Substitutions in a nanobody modelled against a DUF6520 family protein

The target is a DUF6520 family protein from Sphingobacterium, possibly a single domain of it: MKTKKLNLALIAVLLGTGAVFATNNPLKQSQRYYFYNNQWNQTPPPPSEDLECNPDHTTKICSALFDSAPTTTSNDVSSNPSASSIVAGNYE

The starting nanobody, numbered sequentially rather than by an antibody scheme: QVQLQESGGGLVQPGGSLRLSCAASGDVSSILLVGWYRQSPGKQRELVATIDSGGNTHHVYSVKGRFTISRENAKNAWYLQMNSLKPEDTGVYYCHALLRSGDQSWGQGTQVTVSS

Structure prediction before any mutation:
Amino acid sequence: MKTKKLNLALIAVLLGTGAVFATNNPLKQSQRYYFYNNQWNQTPPPPSEDLECNPDHTTKICSALFDSAPTTTSNDVSSNPSASSIVAGNYE
Amino acid sequence: QVQLQESGGGLVQPGGSLRLSCAASGDVSSILLVGWYRQSPGKQRELVATIDSGGNTHHVYSVKGRFTISRENAKNAWYLQMNSLKPEDTGVYYCHALLRSGDQSWGQGTQVTVSS
């Protein structure tokens, strides 16, 4: 799914916004994932789960941006080198 | 091991600004993640902002648009620029570093008081 080809200065040519590169870029979007129920989820925990991000878990990730769906089974920061914009903590 | 020292706290009126500094020494090149945390009177410690080794940041909702975490690689220092301060921002602010090894360090904290 990487055929959207704006790895050049043309990323936002159509809208006049964003970085201008001289290429045909695909749009590449980081998406936020949330770690609960031992897996990475695309949504925050629903209210019915009674889960809150406990920031005392300073070495773990409650949520982070990933360029593609994470496949790791641990939310340790050190185990997720591709995570960015990290909300440190653990849902519990 | 990494040692952290915060500075820049103080007393300020609502609407004012402060810049907190976190200076690191020791094995600084192994730092994966730096975070600012705060503990307000009568509350649990909370995350304020993070910055990773690639410079990617996150700010919690209550400070987004008012606080900015940043780093200065040449000085092994991280900053929290705090603008439009409110009384609810009062608390002890801590710098935290997580190392690639899994080890972590805390500074001793710096007091921020926002009061008229």
């Amino acid at each position: 799914m990487k055929t959207k080809k704006l790895n050049l200065a043309l990323i936002a040519v159509l809208l006049g916004t964003g970085a201008v590169f001289a290429t045909n870029n695909p749009l590449k979007q980081s998406q936020r994932y949330y770690f609960y129920n031992n897996q990475w989820n695309q949504t925050p925990p629903p209210p019915s789960e009674d889960l809150e991000c406990n920031p005392d878990h300073t070495t773990k990730i409650c949520s982070a941006l990933f360029d593609s769906a994470p496949t790791t089974t641990s939310n340790d920061v050190s185990s997720n080198p591709s995570a960015s914009s990290i909300v440190a903590g653990n849902y519990e | 091991q990494v040692q952290l020292q915060e500075s820049g706290g103080g007393l300020v009126q609502p609407g004012g600004s402060l810049r907190l500094s976190c200076a690191a020494s020791g094995d600084v090149s192994s730092i994966l993640l730096v975070g600012w945390y705060r503990q307000s009177p009568g509350k649990q410690r909370e995350l304020v902002a993070t910055i990773d080794s690639g410079g990617n940041t996150h700010h919690v909702y209550s400070v987004k648009g008012r606080f900015t975490i940043s780093r200065e690689n040449a000085k092994n220092a991280w900053y929290l620029q705090m603008n439009s301060l409110k009384p609810e921002d009062t608390g002890v602010y801590y710098c935290h570093a997580l190392l690639r090894s899994g080890d972590q360090s805390w500074g001793q904290g710096t007091q921020v008081t926002v009061s008229s």

All structures and effects reported here come from computational prediction, and none from measurement.

The first candidate changes the binder from S to F at position 29, L to Y at position 33 and N to S at position 56. In CDR1, S29 has no steady contact and L33 rests against target I86, while N56 in CDR2 touches target S84. Against the starting template, the candidate is predicted to be a far poorer binder. It cannot be placed reliably on the target, and no single substitution can be blamed.

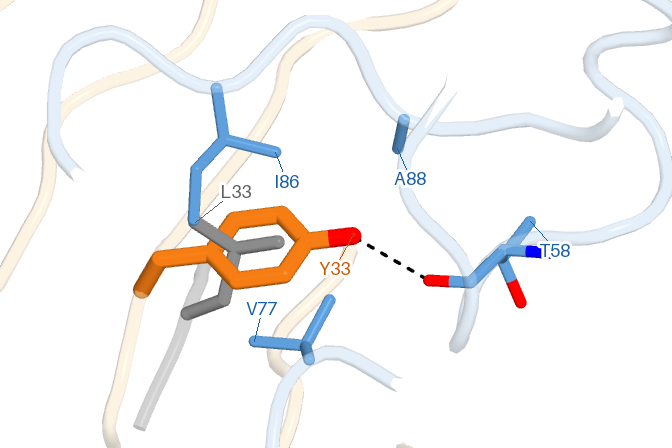
L to Y at position 33, with the old side chain gray, the new one orange and target T58, V77, I86 and A88 blue. Each close-up shows one of several predicted models, with close polar atoms joined by dashes; only those that persist from model to model count as bonds in the text.

The second candidate has T to L at position 57 and H to Y at position 96. T57 in CDR2 makes a backbone hydrogen bond to target S85, and H96 in CDR3 both touches and hydrogen-bonds to target T58. With these in place, the modelled binder greatly underperforms the template. Its pose is uncertain, though the longer tyrosine may fit poorly beside target T58.

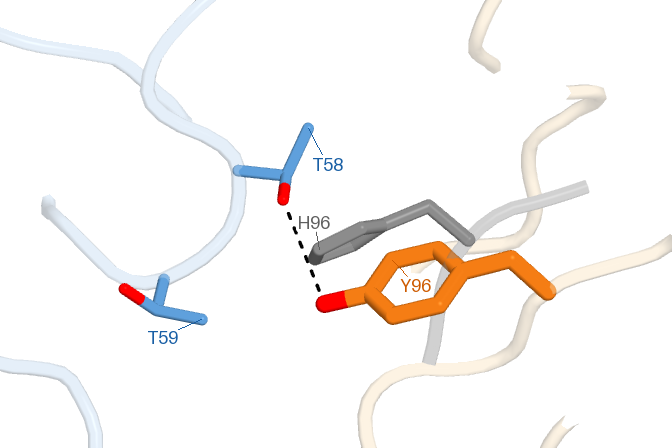
H to Y at position 96, with target T58 and T59.

Next come T to L at position 50 and Q to T at position 104. T50 in CDR2 hydrogen-bonds to the backbone of target I86, while Q104 in CDR3 hydrogen-bonds to target T58 and touches T59. The prediction is a large setback, with no dependable pose. Leucine has no hydroxyl and threonine is shorter than glutamine, so both hydrogen bonds may be lost.

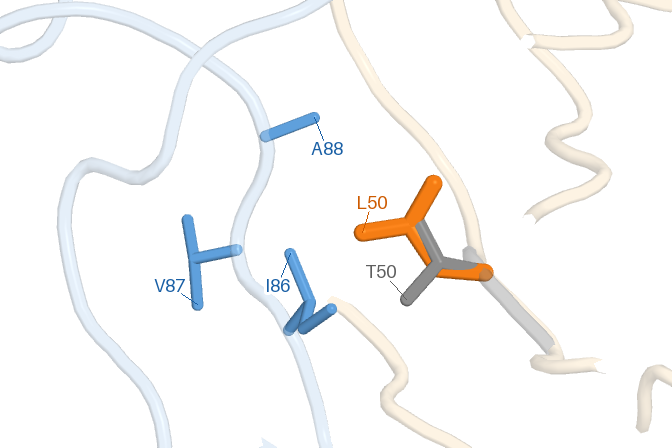
T to L at position 50, overlaid on the template's pose, with target I86, V87 and A88.

The fourth candidate carries L to F at position 32 and L to M at position 33, replacing CDR1 leucines that touch target S78 and I86 respectively. This variant is expected to bind far more weakly than the template. F32 meets target V77 instead of S78, and M33 still touches I86. Such modest shifts do not explain so large a loss.

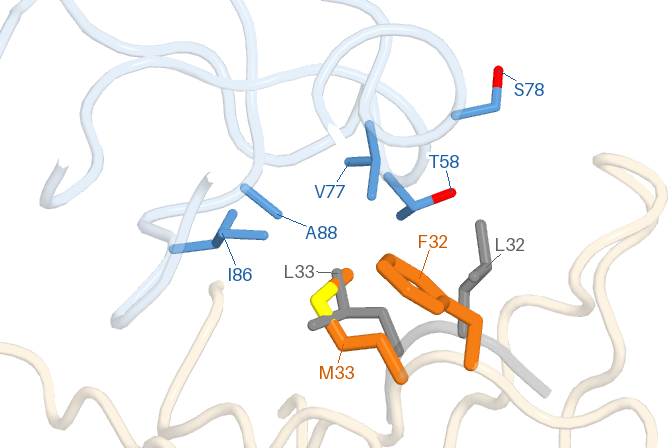
L to F at position 32 and L to M at position 33, with target V77, S78 and I86.

The fifth candidate has L to I at position 32, which touches target S78, and T to S at position 57, whose backbone bonds to target S85. Engineered into the template, the pair is predicted to tighten binding. I32 reaches both V77 and S78 of the target, the binder's L33 gains contact with V77, and S57 keeps the backbone bond. Fuller nonpolar packing around the valine is a plausible reason, although neither substitution is isolated. This candidate becomes the template.

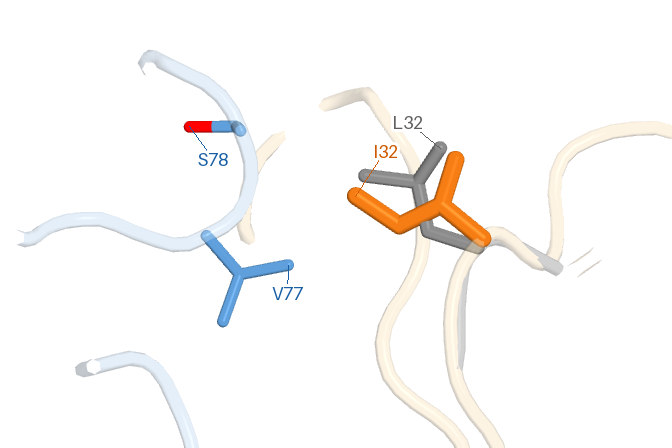
L to I at position 32, with target V77 and S78.

Candidate six combines L to Y at position 33, which now touches target V77 and I86, with S to T at position 57, the backbone partner of target S85. The computed effect is strongly unfavorable for binding, and the pose is unresolved. Threonine at 57 is compatible with the starting complex, so suspicion falls on the tyrosine, a bulky ring between two branched nonpolar side chains.

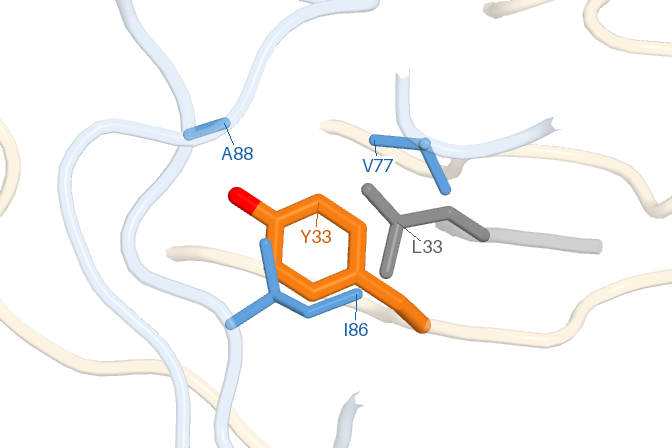
L to Y at position 33, with target V77, I86 and A88.

The seventh candidate has L to R at position 33 and T to W at position 50. The leucine lies against target V77 and I86, and the threonine bonds to the backbone of I86. Relative to the template, the predicted result is a much poorer binder, with no trustworthy placement. A charge beside nonpolar residues could be costly, as could a large indole replacing a small hydroxyl-bearing side chain.

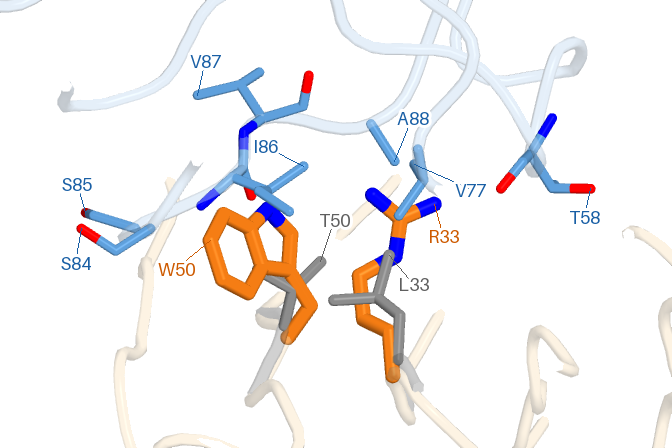
L to R at position 33 and T to W at position 50, overlaid on the template's pose, with target residues including V77, I86 and V87.

Candidate eight makes I to Y at position 32, where isoleucine touches target V77 and S78, and H to V at position 96, where the native histidine sits by target T58. With both in place, the binder is predicted to fall far short of the template, and its orientation is unclear. Both aromatics tried at 32 occur in failing pairs, which hints at a preference for aliphatic shape, but valine at 96 could equally be responsible.

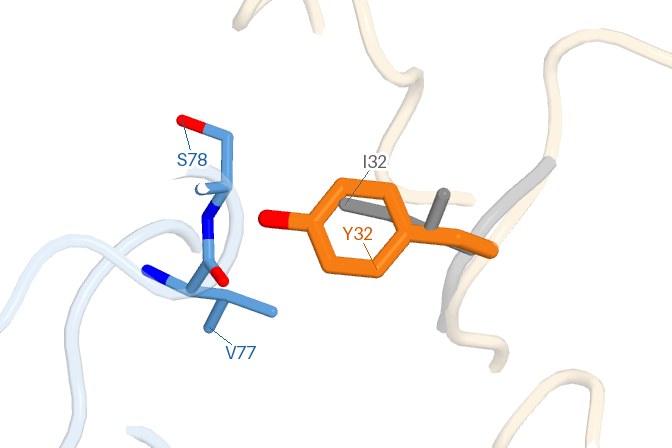
I to Y at position 32, overlaid on the template's pose, with target V77 and S78.

The ninth candidate introduces L to P at position 33 and S to P at position 57. L33 contacts target V77 and I86, and S57 bonds through its backbone to target S85. In the model this is a severe setback, and no pose is credible. Proline lacks an amide hydrogen and restricts the main chain, so it may disturb both the backbone pairing and the loop shapes.

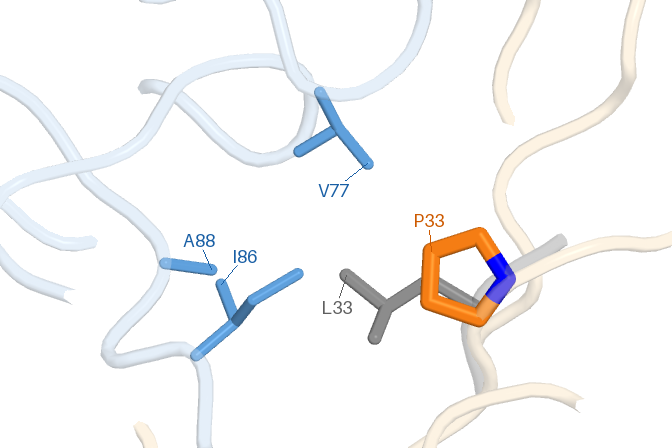
L to P at position 33, overlaid on the template's pose, with target V77, I86 and A88.

The tenth candidate has H to F at position 58 and Q to E at position 104. In the template, H58 of CDR2 lies against target S85 and V87, and Q104 hydrogen-bonds to target T58. This variant is predicted to be a stronger binder than the template. F58 adds contact with target I86, while E104 keeps the hydrogen bond and also touches target T59. A more nonpolar ring may suit I86 and V87, and a carboxylate is a good acceptor for a threonine hydroxyl, so either could contribute. Both are carried forward.

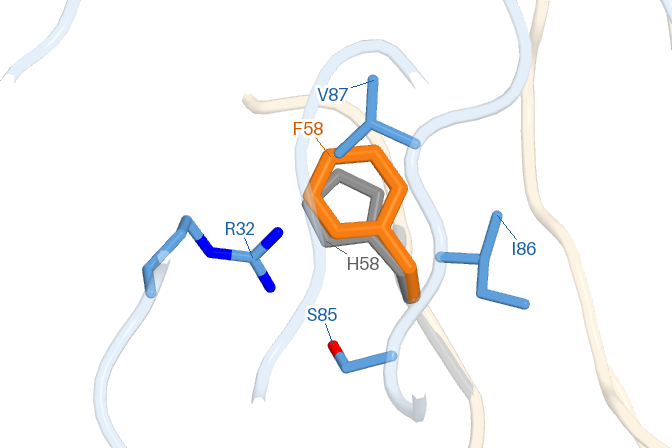
H to F at position 58, with target R32, S85, I86 and V87.

Candidate eleven pairs L to Y at position 33, beside target V77 and I86, with E to S at position 104, where glutamate engages target T58 and T59. Built into the template, these are expected to loosen binding greatly. The model settles on no clear arrangement. Besides the suspect tyrosine, serine may be too short to reach the target threonines.

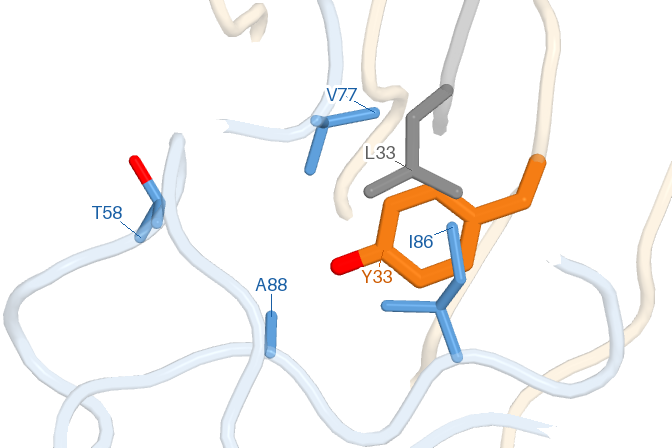
L to Y at position 33, with target T58, V77, I86 and A88.

The twelfth candidate has T to L at position 50, the partner of the target's I86 backbone, and F to Y at position 58, whose ring covers target S85, I86 and V87. The predicted effect on binding is highly unfavorable, and the pose is doubtful. Leucine at 50 again removes a hydrogen-bonding group, so the added hydroxyl at 58 cannot be judged separately.

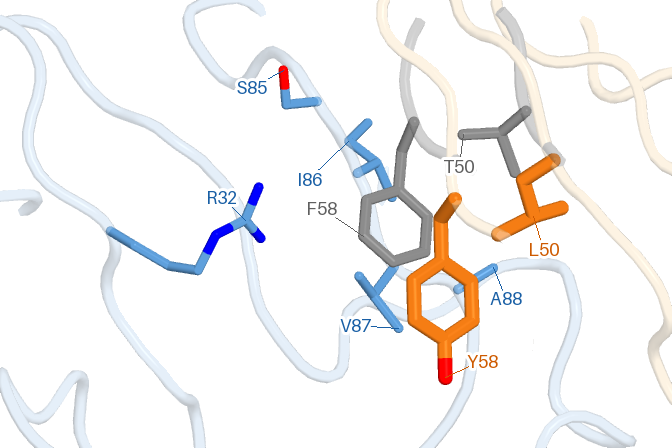
T to L at position 50 and F to Y at position 58, with target S85, I86, V87 and A88.

Candidate thirteen makes T to S at position 50 and S to N at position 57, residues that hydrogen-bond to target I86 and S85 respectively. Against the template, it is predicted to be a far poorer binder. Both bonds survive, so the contacts do not account for the loss. Threonine's methyl group may matter at 50, or asparagine may fit poorly at 57.

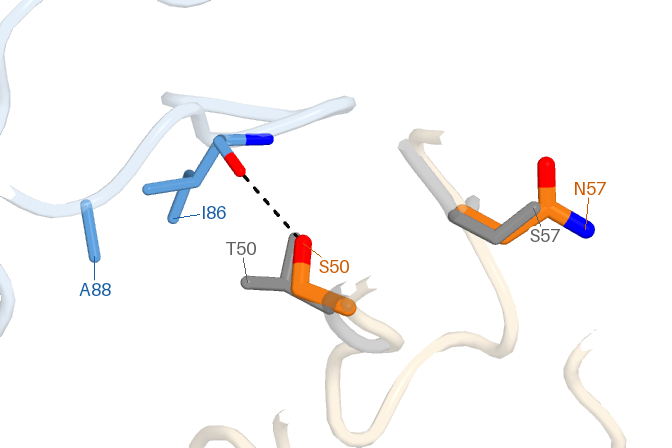
T to S at position 50 and S to N at position 57, with target I86 and A88.

The fourteenth candidate combines L to Y at position 33, F to D at position 58 and E to S at position 104. The old residues touch target V77 and I86, S85 through V87, and T58 and T59, respectively. So altered, the modelled binder badly underperforms the template and has no well-defined pose. Aspartate would put a charge against a largely nonpolar stretch, but the other two substitutions already fail without it.

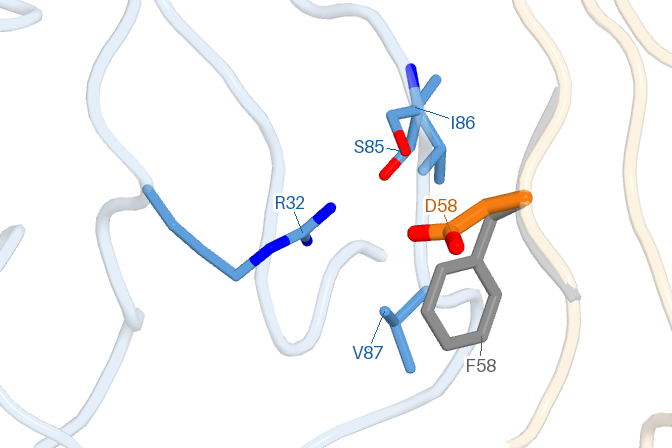
F to D at position 58, overlaid on the template's pose, with target R32, S85, I86 and V87.

The fifteenth candidate has N to S at position 56, F to H at position 58 and G to D at position 102. N56 touches target S84, F58 covers target S85 through V87, and G102 in CDR3 only grazes target T59. The predicted outcome is an improvement. S56 keeps the S84 contact and adds a hydrogen bond to the backbone of target S85, and D102 forms one to target S78. H58 retains target S85 and V87 but loses I86. The new polar contacts probably supply the gain, and serine at 56 now seems an unlikely cause of the first candidate's failure. All three enter the template.

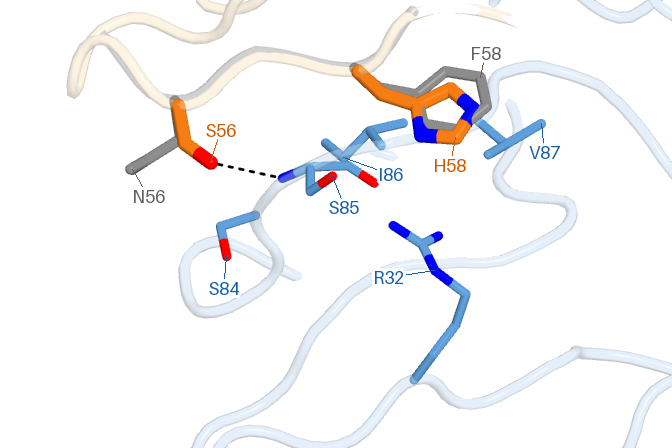
N to S at position 56 and F to H at position 58, with target S84, S85, I86 and V87.

Candidate sixteen has L to Y at position 33, against target V77 and I86, and D to N at position 102, which hydrogen-bonds to target S78. This variant is computed to be a much weaker binder than the template. N102 keeps its bond, while Y33 still touches target V77, loses I86 and hydrogen-bonds to the backbone of target T58. The new bond may not repay the lost nonpolar packing, although removing the charge at 102 could also matter.

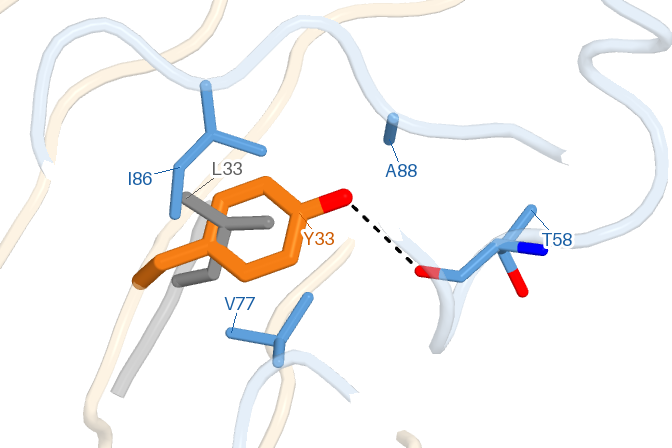
L to Y at position 33, with target T58, V77, I86 and A88.

The seventeenth candidate makes L to Y at both positions 33 and 98. L33 touches target V77 and I86, and L98 in CDR3 touches target T59 and V77. Placed in the template, the tyrosines are predicted to loosen binding sharply, leaving the pose undetermined. Two large rings may crowd the valine that both leucines share.

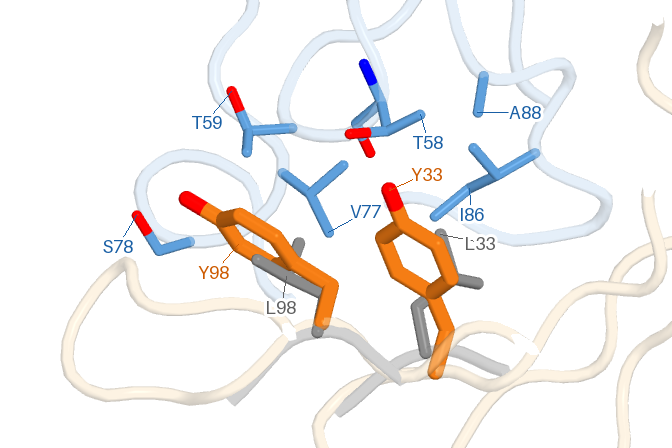
L to Y at positions 33 and 98, overlaid on the template's pose, with target residues including T59, V77 and I86.

The best design overall is the fifteenth candidate, with I32, S56, S57, D102 and E104 as its differences from the start. It is predicted to bind far better than the starting nanobody, through a confidently modelled interface.

Its sequence is: QVQLQESGGGLVQPGGSLRLSCAASGDVSSIILVGWYRQSPGKQRELVATIDSGGSSHHVYSVKGRFTISRENAKNAWYLQMNSLKPEDTGVYYCHALLRSDDESWGQGTQVTVSS

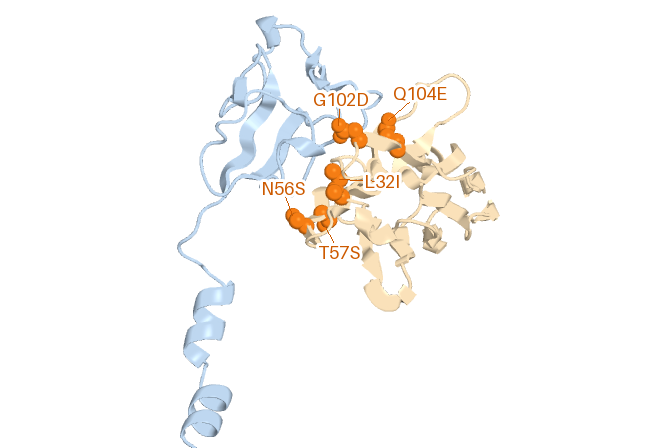
The whole final complex, with the target pale blue, the binder pale orange and the side chains that differ from the start as orange spheres.

The predictions favor branched aliphatic side chains around the target's helical V77: isoleucine at binder position 32, and leucines at 33 and 98, with L33 also reaching target I86. Along the target's S84 to V87 loop, they favor threonine at 50 and serines at 56 and 57 for hydrogen bonding, with histidine or phenylalanine at 58. Aspartate at 102 and glutamate at 104 suit the hydroxyls of target S78 and T58. The binder's H96 and framework residues Y37 and W106 surround target T58, while its L47 touches target V87 and its R45 forms a salt bridge with target D56; these framework positions remain untested.

The predictions argue against replacing the binder's L33, particularly with tyrosine, or its T50 or H96. They also disfavor aromatics at 32 and 98, short side chains at 104, and leucine, asparagine or proline at 57. Because every substitution comes with at least one other, these preferences are inferences, firmest where the same result recurs with different partners.